Tuning a minibinder against a glutathione S-transferase

The target is a glutathione S-transferase from Pseudomonadota.

Target sequence: MPPALDLFGAQTGNCFRAAIALEEAGLAYTPSLVDLASGAHRGPAHLALNPRGRVPVLVVRHGADQNGADELVLTQSNAIALWADVQARGALLPRDSVARAIAVDRWLFVVTDIIILNGAAFRLQRAGLPKDARAPLEAEATGALADFEDLLGDRPWLGGETFTLADIAGYTIARHYQAALDWARLPRLRRWFEAAGGRPAVQRGLAAFG

Starting binder sequence: MFDVDDLTEEEKEMLEEAEELYDEIIANGGEDSEPSYKKIKKLLKKLAKNNPDLDFDYLVEFVAY

Backbone model:
């Protein structure tokens, strides 16, 4: 019997990545809105799932028992995405070991060199640091995104020939930075961005908490 | 793209008011009376309406960090 999947989240980039991964993997799940403005993510029910008070959270429940005896809780958007790949028997990463290594290399580059830098810039802004103090992080993140213009070459996706975790991570952070990118100078990345955004599963994932 | 440094002084005051209301919700253990979170959303919707480069959902994420 397949597990019951409950995805708790809101309209944030991290939540989009998790929802898109579940949709692209063809996994059935129940999205549950966590109302951030009300502080619901910092309330006792949510803190019991994730003591850090963050979204998304995936809860995986096996069998008919809803008491949580066979409960798995994942709190990192990219871990949720990787878990979805494993459950879907490699739907989100190539099965070929070399192709898989390349896709993982590209995926983790997006995570470390783009998403983490964006998160740091966001936290510095929230802490009150001025734009000039944050600008090098944002420039580095957008520059790393733009580097995919050459890395794509003739290939349709960031990890190679198939849509992978690299594209899920990359598309959601590119969507965040889309106004900052000089698309006229990035025709391959623009083609990729439009192709990723046109995928029905991506569109369903973006709408999951709307 | 949202940036606090691009806001007018009036817009900054609205954002600060939303943050103060949110801090009150957190001080009460994440429990909110209906008026407080409704006022936060109203302020952030007004901010987003007055500035077409601002995204309401991103403003919510920013305030509720």
């Amino acid at each position: 019997m397949p597990p019951a999947l409950d995805l708790f989240g809101a309209q944030t980039g991290n939540c989009f990545r998790a929802a898109i991964a579940l949709e692209e993997a063809g996994l059935a799940y129940t999205p549950s809105l966590v109302d951030l403005a009300s502080g619901a993510h910092r309330g006792p029910a949510h803190l019991a799932l994730n003591p850090r008070g963050r979204v998304p959270v995936l809860v995986v429940r096996h069998g008919a028992d809803q008491n949580g005896a066979d409960e798995l809780v994942l709190t990192q958007s990219n871990a949720i995405a990787l878990w979805a790949d494993v459950q879907a028997r490699g739907a989100l990463l190539p099965r070929d070991s070399v192709a898989r290594a390349i896709a993982v290399d590209r995926w983790l580059f997006v995570v470390t060199d783009i998403i983490i830098l964006n998160g740091a810039a966001f936290r510095l802004q929230r802490a009150g640091l001025p734009k000039d103090a944050r600008a090098p992080l944002e420039a580095e993140a957008t520059g790393a995104l733009a580097d995919f213009e050459d890395l794509l070459g003739d290939r349709p996706w960031l990890g190679g020939e198939t849509f992978t975790l690299a594209d899920i991570a990359g598309y959601t952070i590119a969507r965040h930075y889309q106004a900052a990118l000089d698309w006229a100078r990035l025709p391959r990345l623009r083609r990729w961005f439009e192709a990723a955004g046109g995928r029905p599963a991506v569109q369903r994932g973006l709408a999951a908490f709307g | 793209m949202f940036d606090v440094d691009d806001l007018t002084e009036e817009e900054k005051e609205m954002l600060e008011e939303a943050e103060e209301l949110y801090d009150e919700i957190i001080a009460n253990g994440g429990e909110d009376s209906e008026p407080s979170y409704k006022k936060i959303k109203k302020l952030l919707k007004k901010l987003a309406k007055n500035n077409p480069d601002l995204d309401f959902d991103y403003l919510v994420e920013f305030v509720a960090y």

Every structure and outcome here is a computer prediction, and none has been confirmed by experiment.

Q: Binder Ile40 grazes target Ala37, Tyr58 lies against target Phe122 and His176, Val60 against target Leu36 and Ala37, and Glu61 against target Thr12. What does Ile40Met+Tyr58Met+Val60Asp+Glu61Ile do?

A: The calculation strongly disfavors it and finds no reliable pose. A charge beside the target's nonpolar Leu36 and Ala37 may be costly, though any of the substitutions could contribute.

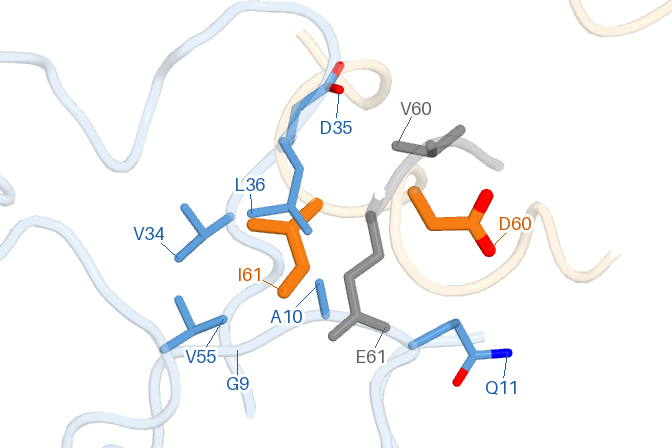
Glu61Ile and Val60Asp are overlaid on the earlier pose near target Gln11 and Leu36, with old side chains gray, new ones orange and target residues blue. Throughout, dashed lines are the polar contacts of just the one model drawn; the text counts only contacts that most of the models share.

Q: Binder Phe62 nestles against target Phe122, Gln125 and Arg126, and its backbone and Val63's hydrogen-bond to that arginine. Tyr22 hydrogen-bonds to target His41, and Gly30 skims the target around Arg42. How does Tyr22Ser+Gly30Gln+Phe62Trp+Val63Ile fare?

A: It is heavily disfavored, with no dependable placement. Tryptophan may crowd the site, and serine may be too short to reach target His41.

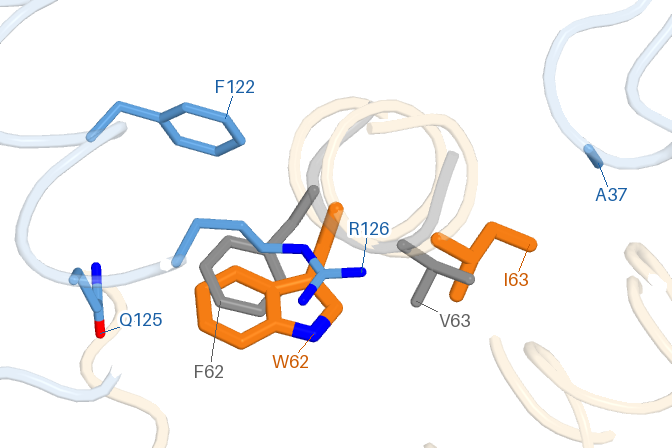
Phe62Trp and Val63Ile are shown near target Phe122, Gln125 and Arg126.

Q: Binder Tyr65, at the chain's end, hydrogen-bonds to target Arg54 and leans on target Phe122, Arg123 and Arg126. What about Gly30Asn+Tyr65Gln?

A: The calculation favors it, making it the best design so far. Asn30 hydrogen-bonds to the backbone of target Arg42. Gln65 rests on target Leu36 and hydrogen-bonds to target Gly53 and Arg54, while binder Asp23 gains a salt bridge to target Arg126. Both amides plausibly suit the exposed backbone nearby.

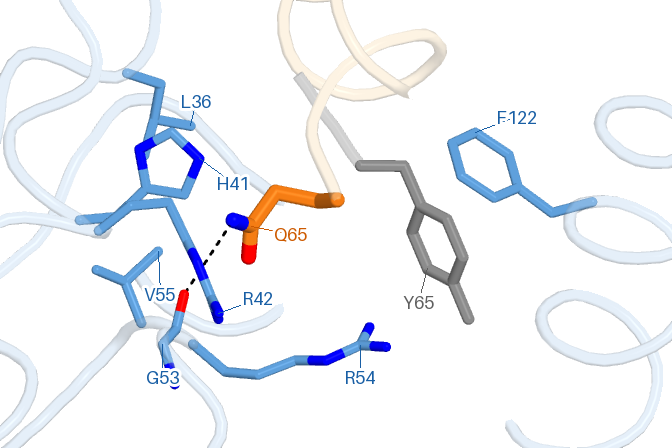
Tyr65Gln is shown with target Leu36, Gly53, Arg54 and Phe122.

Q: Ile26, in the binder's first helix, presses on target Arg42, while binder Lys42 has no stable contact. Does Ile26Leu+Lys42Glu help?

A: It is disfavored. Leu26 only brushes target Arg42, and binder Asn30 loses its hydrogen bond there. Isoleucine's shape may fit better, although the charge reversal could also matter.

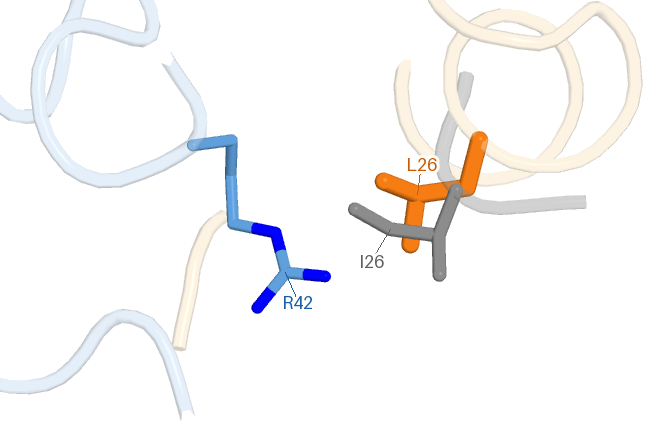
Ile26Leu is shown beside target Arg42.

Q: Binder Phe2 grazes target Gln125, Asp3 forms salt bridges with target Lys131 and Arg134, and Ala64's backbone hydrogen-bonds to target His41. What follows from Phe2Ile+Asp3Thr+Phe62Arg+Ala64Pro, which also alters the ring beside target Phe122?

A: The mutant is strongly disfavored, and its pose is uncertain. Likely costs include the lost acid, a positive charge next to target Arg126, and a helix-disrupting proline.

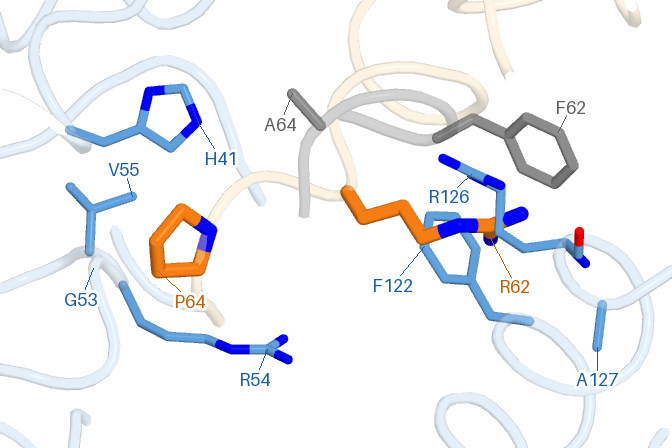
Phe62Arg and Ala64Pro are overlaid on the earlier pose near target His41, Phe122 and Arg126.

Q: Binder Tyr22 hydrogen-bonds to target His41, Glu61 touches target Thr12 and Phe122, and Val63's backbone bonds to target Arg126. How does Tyr22Phe+Glu61Pro+Val63Ala compare?

A: The calculation disfavors it by a wide margin and cannot place it with confidence. Phenylalanine lacks tyrosine's hydroxyl, and proline may distort the binder's third helix.

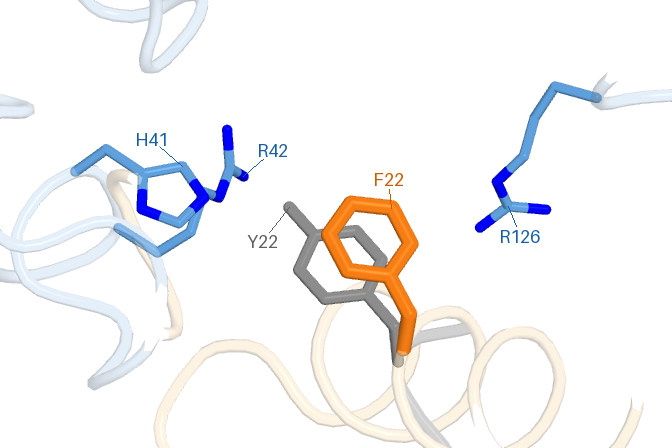
Tyr22Phe is overlaid on the earlier pose near target His41, Arg42 and Arg126.

Q: Binder Asp5 touches target Lys131 and pairs with target Arg134, Glu19 lies against target Arg126, Ser33 has no lasting contact, and Ala64's backbone bonds to target His41. What does Asp5Glu+Glu19Val+Ser33Ala+Ala64Leu do?

A: It is favored and becomes the best design so far. Glu5 gives up the salt bridge but reaches target Pro130 and the backbone of target Lys131. Val19 still meets target Arg126, Ala33 stays clear, and Leu64 lies against target His41. Closer packing may explain the gain, but no substitution can be singled out.

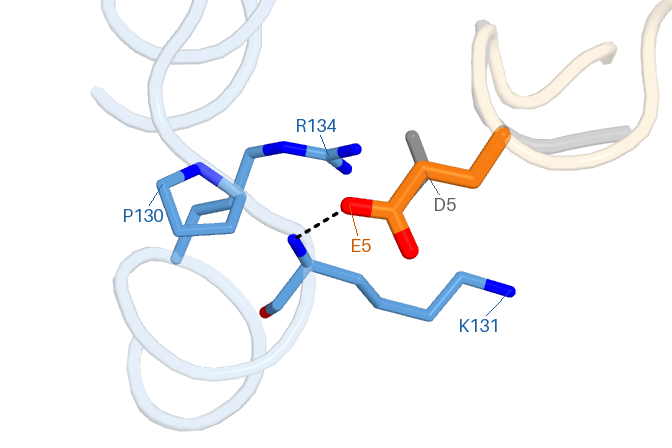
Asp5Glu is shown with target Pro130, Lys131 and Arg134.

Q: Binder Asn30 bonds to target Arg42, Tyr58 rests on target Phe122 and His176, Leu64 on target His41, and Gln65 meets target Leu36 and Arg54. What about Asn30Gly+Tyr58Glu+Leu64Ala+Gln65Asn?

A: The calculation disfavors this mutant. Gly30 and Glu58 make no stable contact, Ala64 has just a backbone hydrogen bond to target His41, and Asn65 merely skims target Phe122. The smaller side chains probably leave too much surface uncovered.

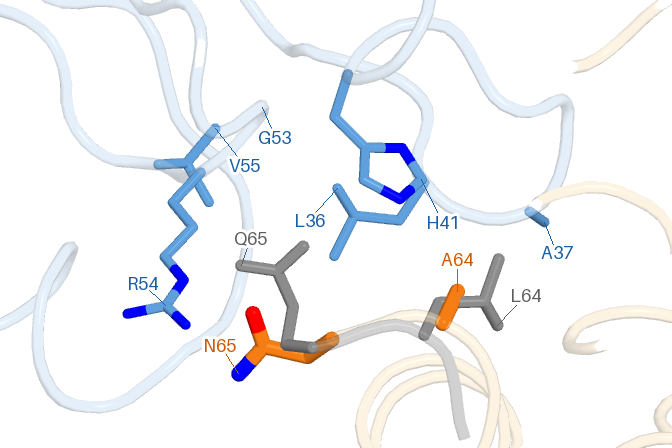
Gln65Asn and Leu64Ala are shown near target Leu36, His41 and Arg54.

Q: Binder Ile26 and Asn30 engage target Arg42, Val63 bonds to target Arg126, and Gln65 sits by target Leu36 and Arg54. How does Ile26Val+Asn30Trp+Val63Asp+Gln65Asp fare?

A: It is sharply disfavored, with no trustworthy pose. Tryptophan may not fit the binder's loop, and nearby arginines apparently do not guarantee that added acids will help.

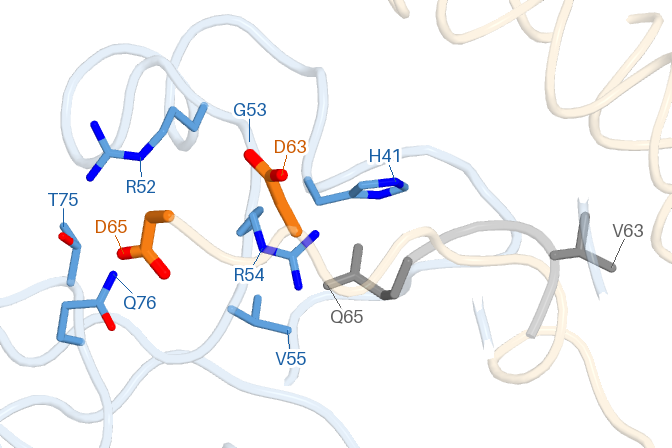
Gln65Asp and Val63Asp are overlaid on the earlier pose near target His41, Arg52 and Arg54.

Q: Binder Phe2 brushes target Gln125, Asp3 pairs with target Arg134, and Ile26 and Leu64 rest on target Arg42 and His41 respectively. What comes of Phe2His+Asp3Glu+Ile26Gln+Leu64Asn?

A: The calculation strongly disfavors it. Yet Glu3 forms salt bridges with target Lys131 and Arg134, Gln26 and Asn64 hydrogen-bond to their target partners, and His2 still brushes target Gln125. Meanwhile binder Met1, Val4 and Val19 lose contacts. The new polar bonds may not repay those losses and the cost of shedding water.

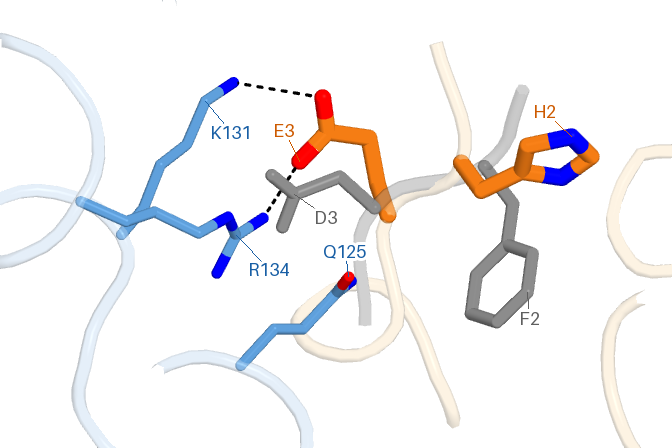
Asp3Glu and Phe2His are shown with target Gln125, Lys131 and Arg134.

Q: Binder Asp57 hydrogen-bonds to target Gln11, Asp3 pairs with target Arg134, and Phe62 covers target Phe122. What does Asp3His+Asp57Gln+Phe62Asn do?

A: It is heavily disfavored and has no reliable pose. Losing the ring and the salt bridge together is a plausible cause.

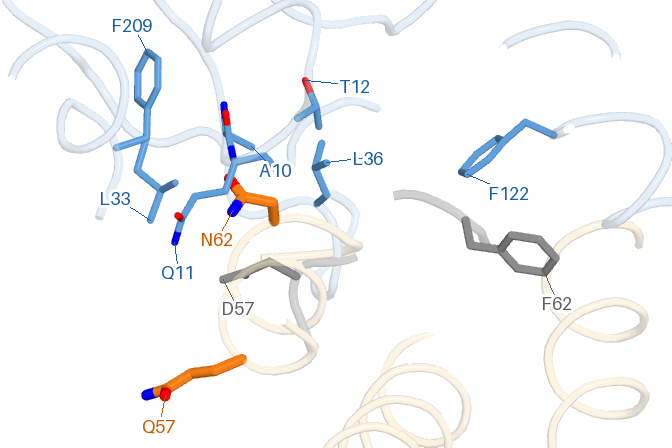
Phe62Asn and Asp57Gln are overlaid on the earlier pose near target Gln11, Thr12 and Phe122.

Q: Binder Glu11, in the first helix, and the loop residues Glu31 and Asp55 have no stable target contacts. Does Glu11Asp+Glu31Lys+Asp55Ser matter?

A: The calculation favors it, and it is now the best design so far. The new residues also stay off the target, but binder Lys41 gains a hydrogen bond to target Ser38, Phe56 meets target Ala37, and Gln65 bonds to the backbone of target Val55. The effect seems indirect, perhaps through reduced negative charge or shifted loops.

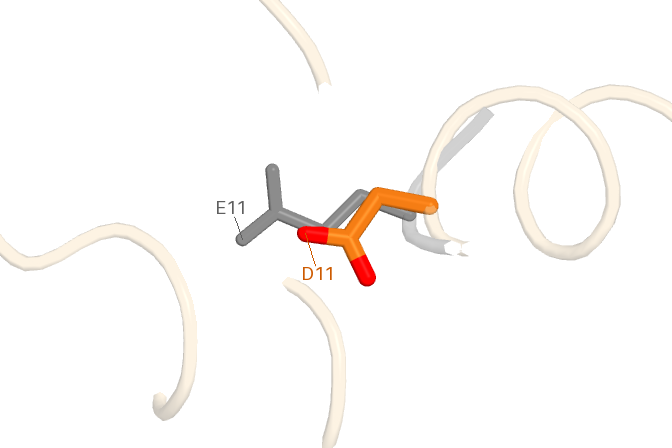
Glu11Asp is shown, with no target residue close enough to draw.

Q: Binder Val19 and Phe62 both touch target Arg126, and Phe62 also meets target Phe122 and Gln125. How does Val19Ala+Phe62Leu compare?

A: It is disfavored. Leu62 keeps the same neighbors but loses the backbone hydrogen bond to target Arg126, while Ala19 trades packing for such a bond. The smaller side chains may fill this site less well.

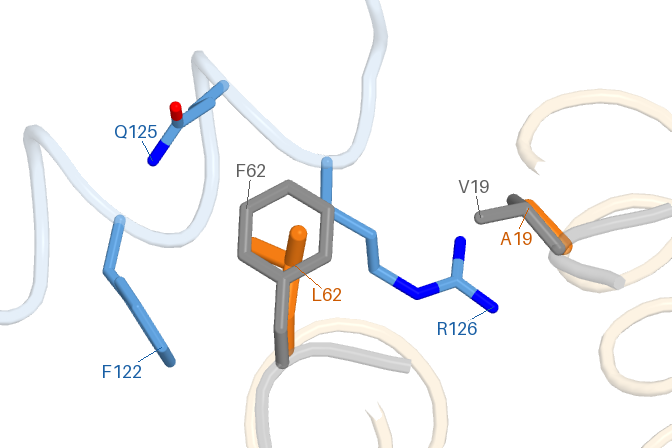
Phe62Leu and Val19Ala are shown with target Phe122, Gln125 and Arg126.

Q: The backbones of binder Phe62 and Val63 both bond to target Arg126. What about Phe62Asn+Val63Ser?

A: The calculation strongly disfavors it and settles on no convincing pose. Those bonds could survive in principle, so the nonpolar side chains probably help hold the backbone in position.

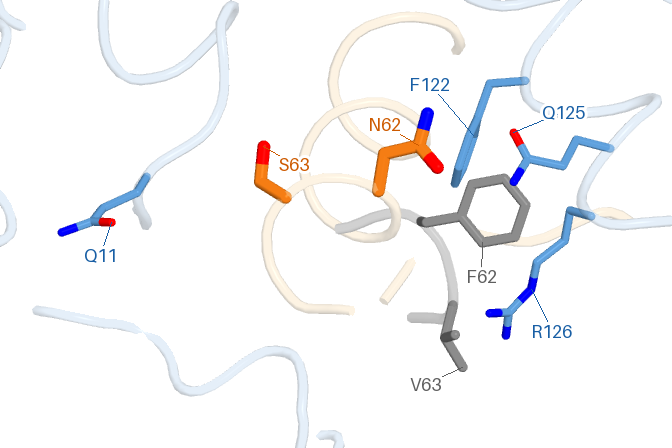
Phe62Asn and Val63Ser are shown near target Phe122, Gln125 and Arg126.

Q: Binder Glu5 engages target Lys131, Phe56 rests on target Ala37, and Gln65 meets target Leu36 and Val55. What follows from Glu5Asp+Phe56Leu+Gln65Glu?

A: This mutant is disfavored. Asp5 regains the salt bridge to target Arg134, but Leu56 loses contact and Glu65 has only a backbone bond to target Arg54. Unlike glutamine, a glutamate side chain cannot donate a hydrogen bond to a backbone carbonyl, which may contribute.

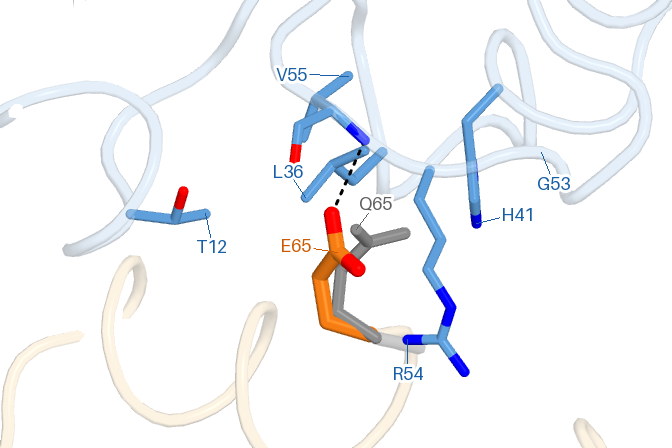
Gln65Glu is shown with target Leu36, Arg54 and Val55.

Q: Binder Asp3 pairs with target Arg134 near the like-charged target Glu138, while Val19 and Val63 contact target Arg126. How does Asp3Glu+Val19Tyr+Val63Asn fare?

A: It is disfavored by a wide margin, with an uncertain pose. Replacing both valines may upset the fit around target Arg126, though the longer acid could share the blame.

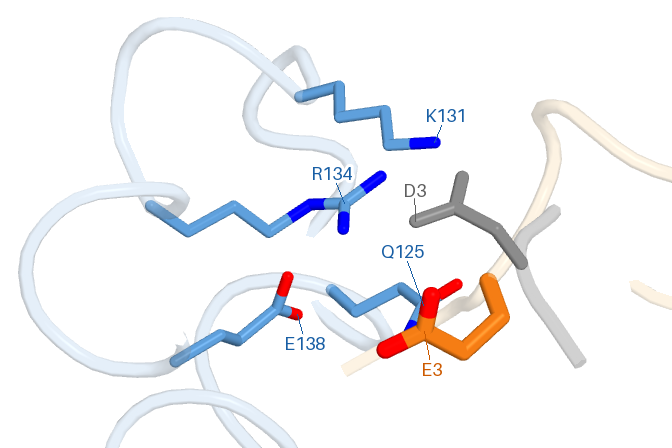
Asp3Glu is overlaid on the earlier pose near target Lys131, Arg134 and Glu138.

Q: Binder Val4 touches target Gln125 and hydrogen-bonds to it through the backbone, and Val60 sits on target Leu36 and Ala37. What does Val4Tyr+Val60Phe do?

A: The calculation strongly disfavors it. Both rings keep the valines' partners, but binder Lys41, Glu61 and Gln65 lose contacts as others form. The added bulk may shift the binder, although the contacts hardly explain so large a drop.

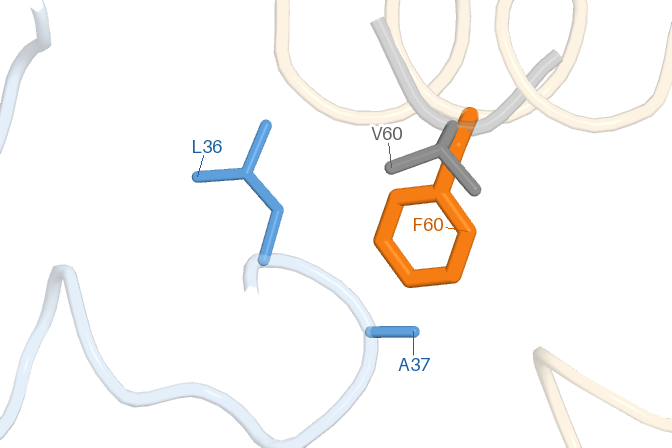
Val60Phe is shown with target Leu36 and Ala37.

The best design overall, strongly favored over the start by the calculation, carries Asp5Glu+Glu11Asp+Glu19Val+Gly30Asn+Glu31Lys+Ser33Ala+Asp55Ser+Ala64Leu+Tyr65Gln.

Final binder sequence: MFDVEDLTEEDKEMLEEAVELYDEIIANGNKDAEPSYKKIKKLLKKLAKNNPDLSFDYLVEFVLQ

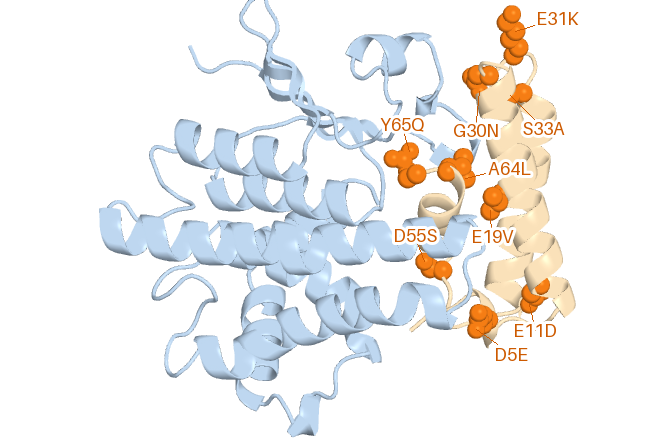
The final complex shows the target in pale blue, the binder in pale orange, and side chains that differ from the start as orange spheres.

Because substitutions came in groups, the preferences at single positions remain inferences. Along the binder's third helix, the predictions favor Phe62 against target Phe122, Gln125 and Arg126, with Val63 beside it, Tyr58 against target Phe122 and His176, and a compact, nonpolar Val60 on target Leu36 and Ala37. They also favor Leu64 on target His41 and a neutral Gln65 that reaches the target's backbone.

Elsewhere on the binder, the favored designs have Tyr22's hydroxyl at target His41, Ile26 and Asn30 at target Arg42, Val19 and Asp23 at target Arg126, Val4 at target Gln125, and Asp3 and Glu5 near target Lys131 and Arg134. The predictions argue against prolines in the third helix, replacing Phe62 or Val63, enlarging the interface valines, and giving up nonpolar packing merely to add hydrogen bonds or salt bridges.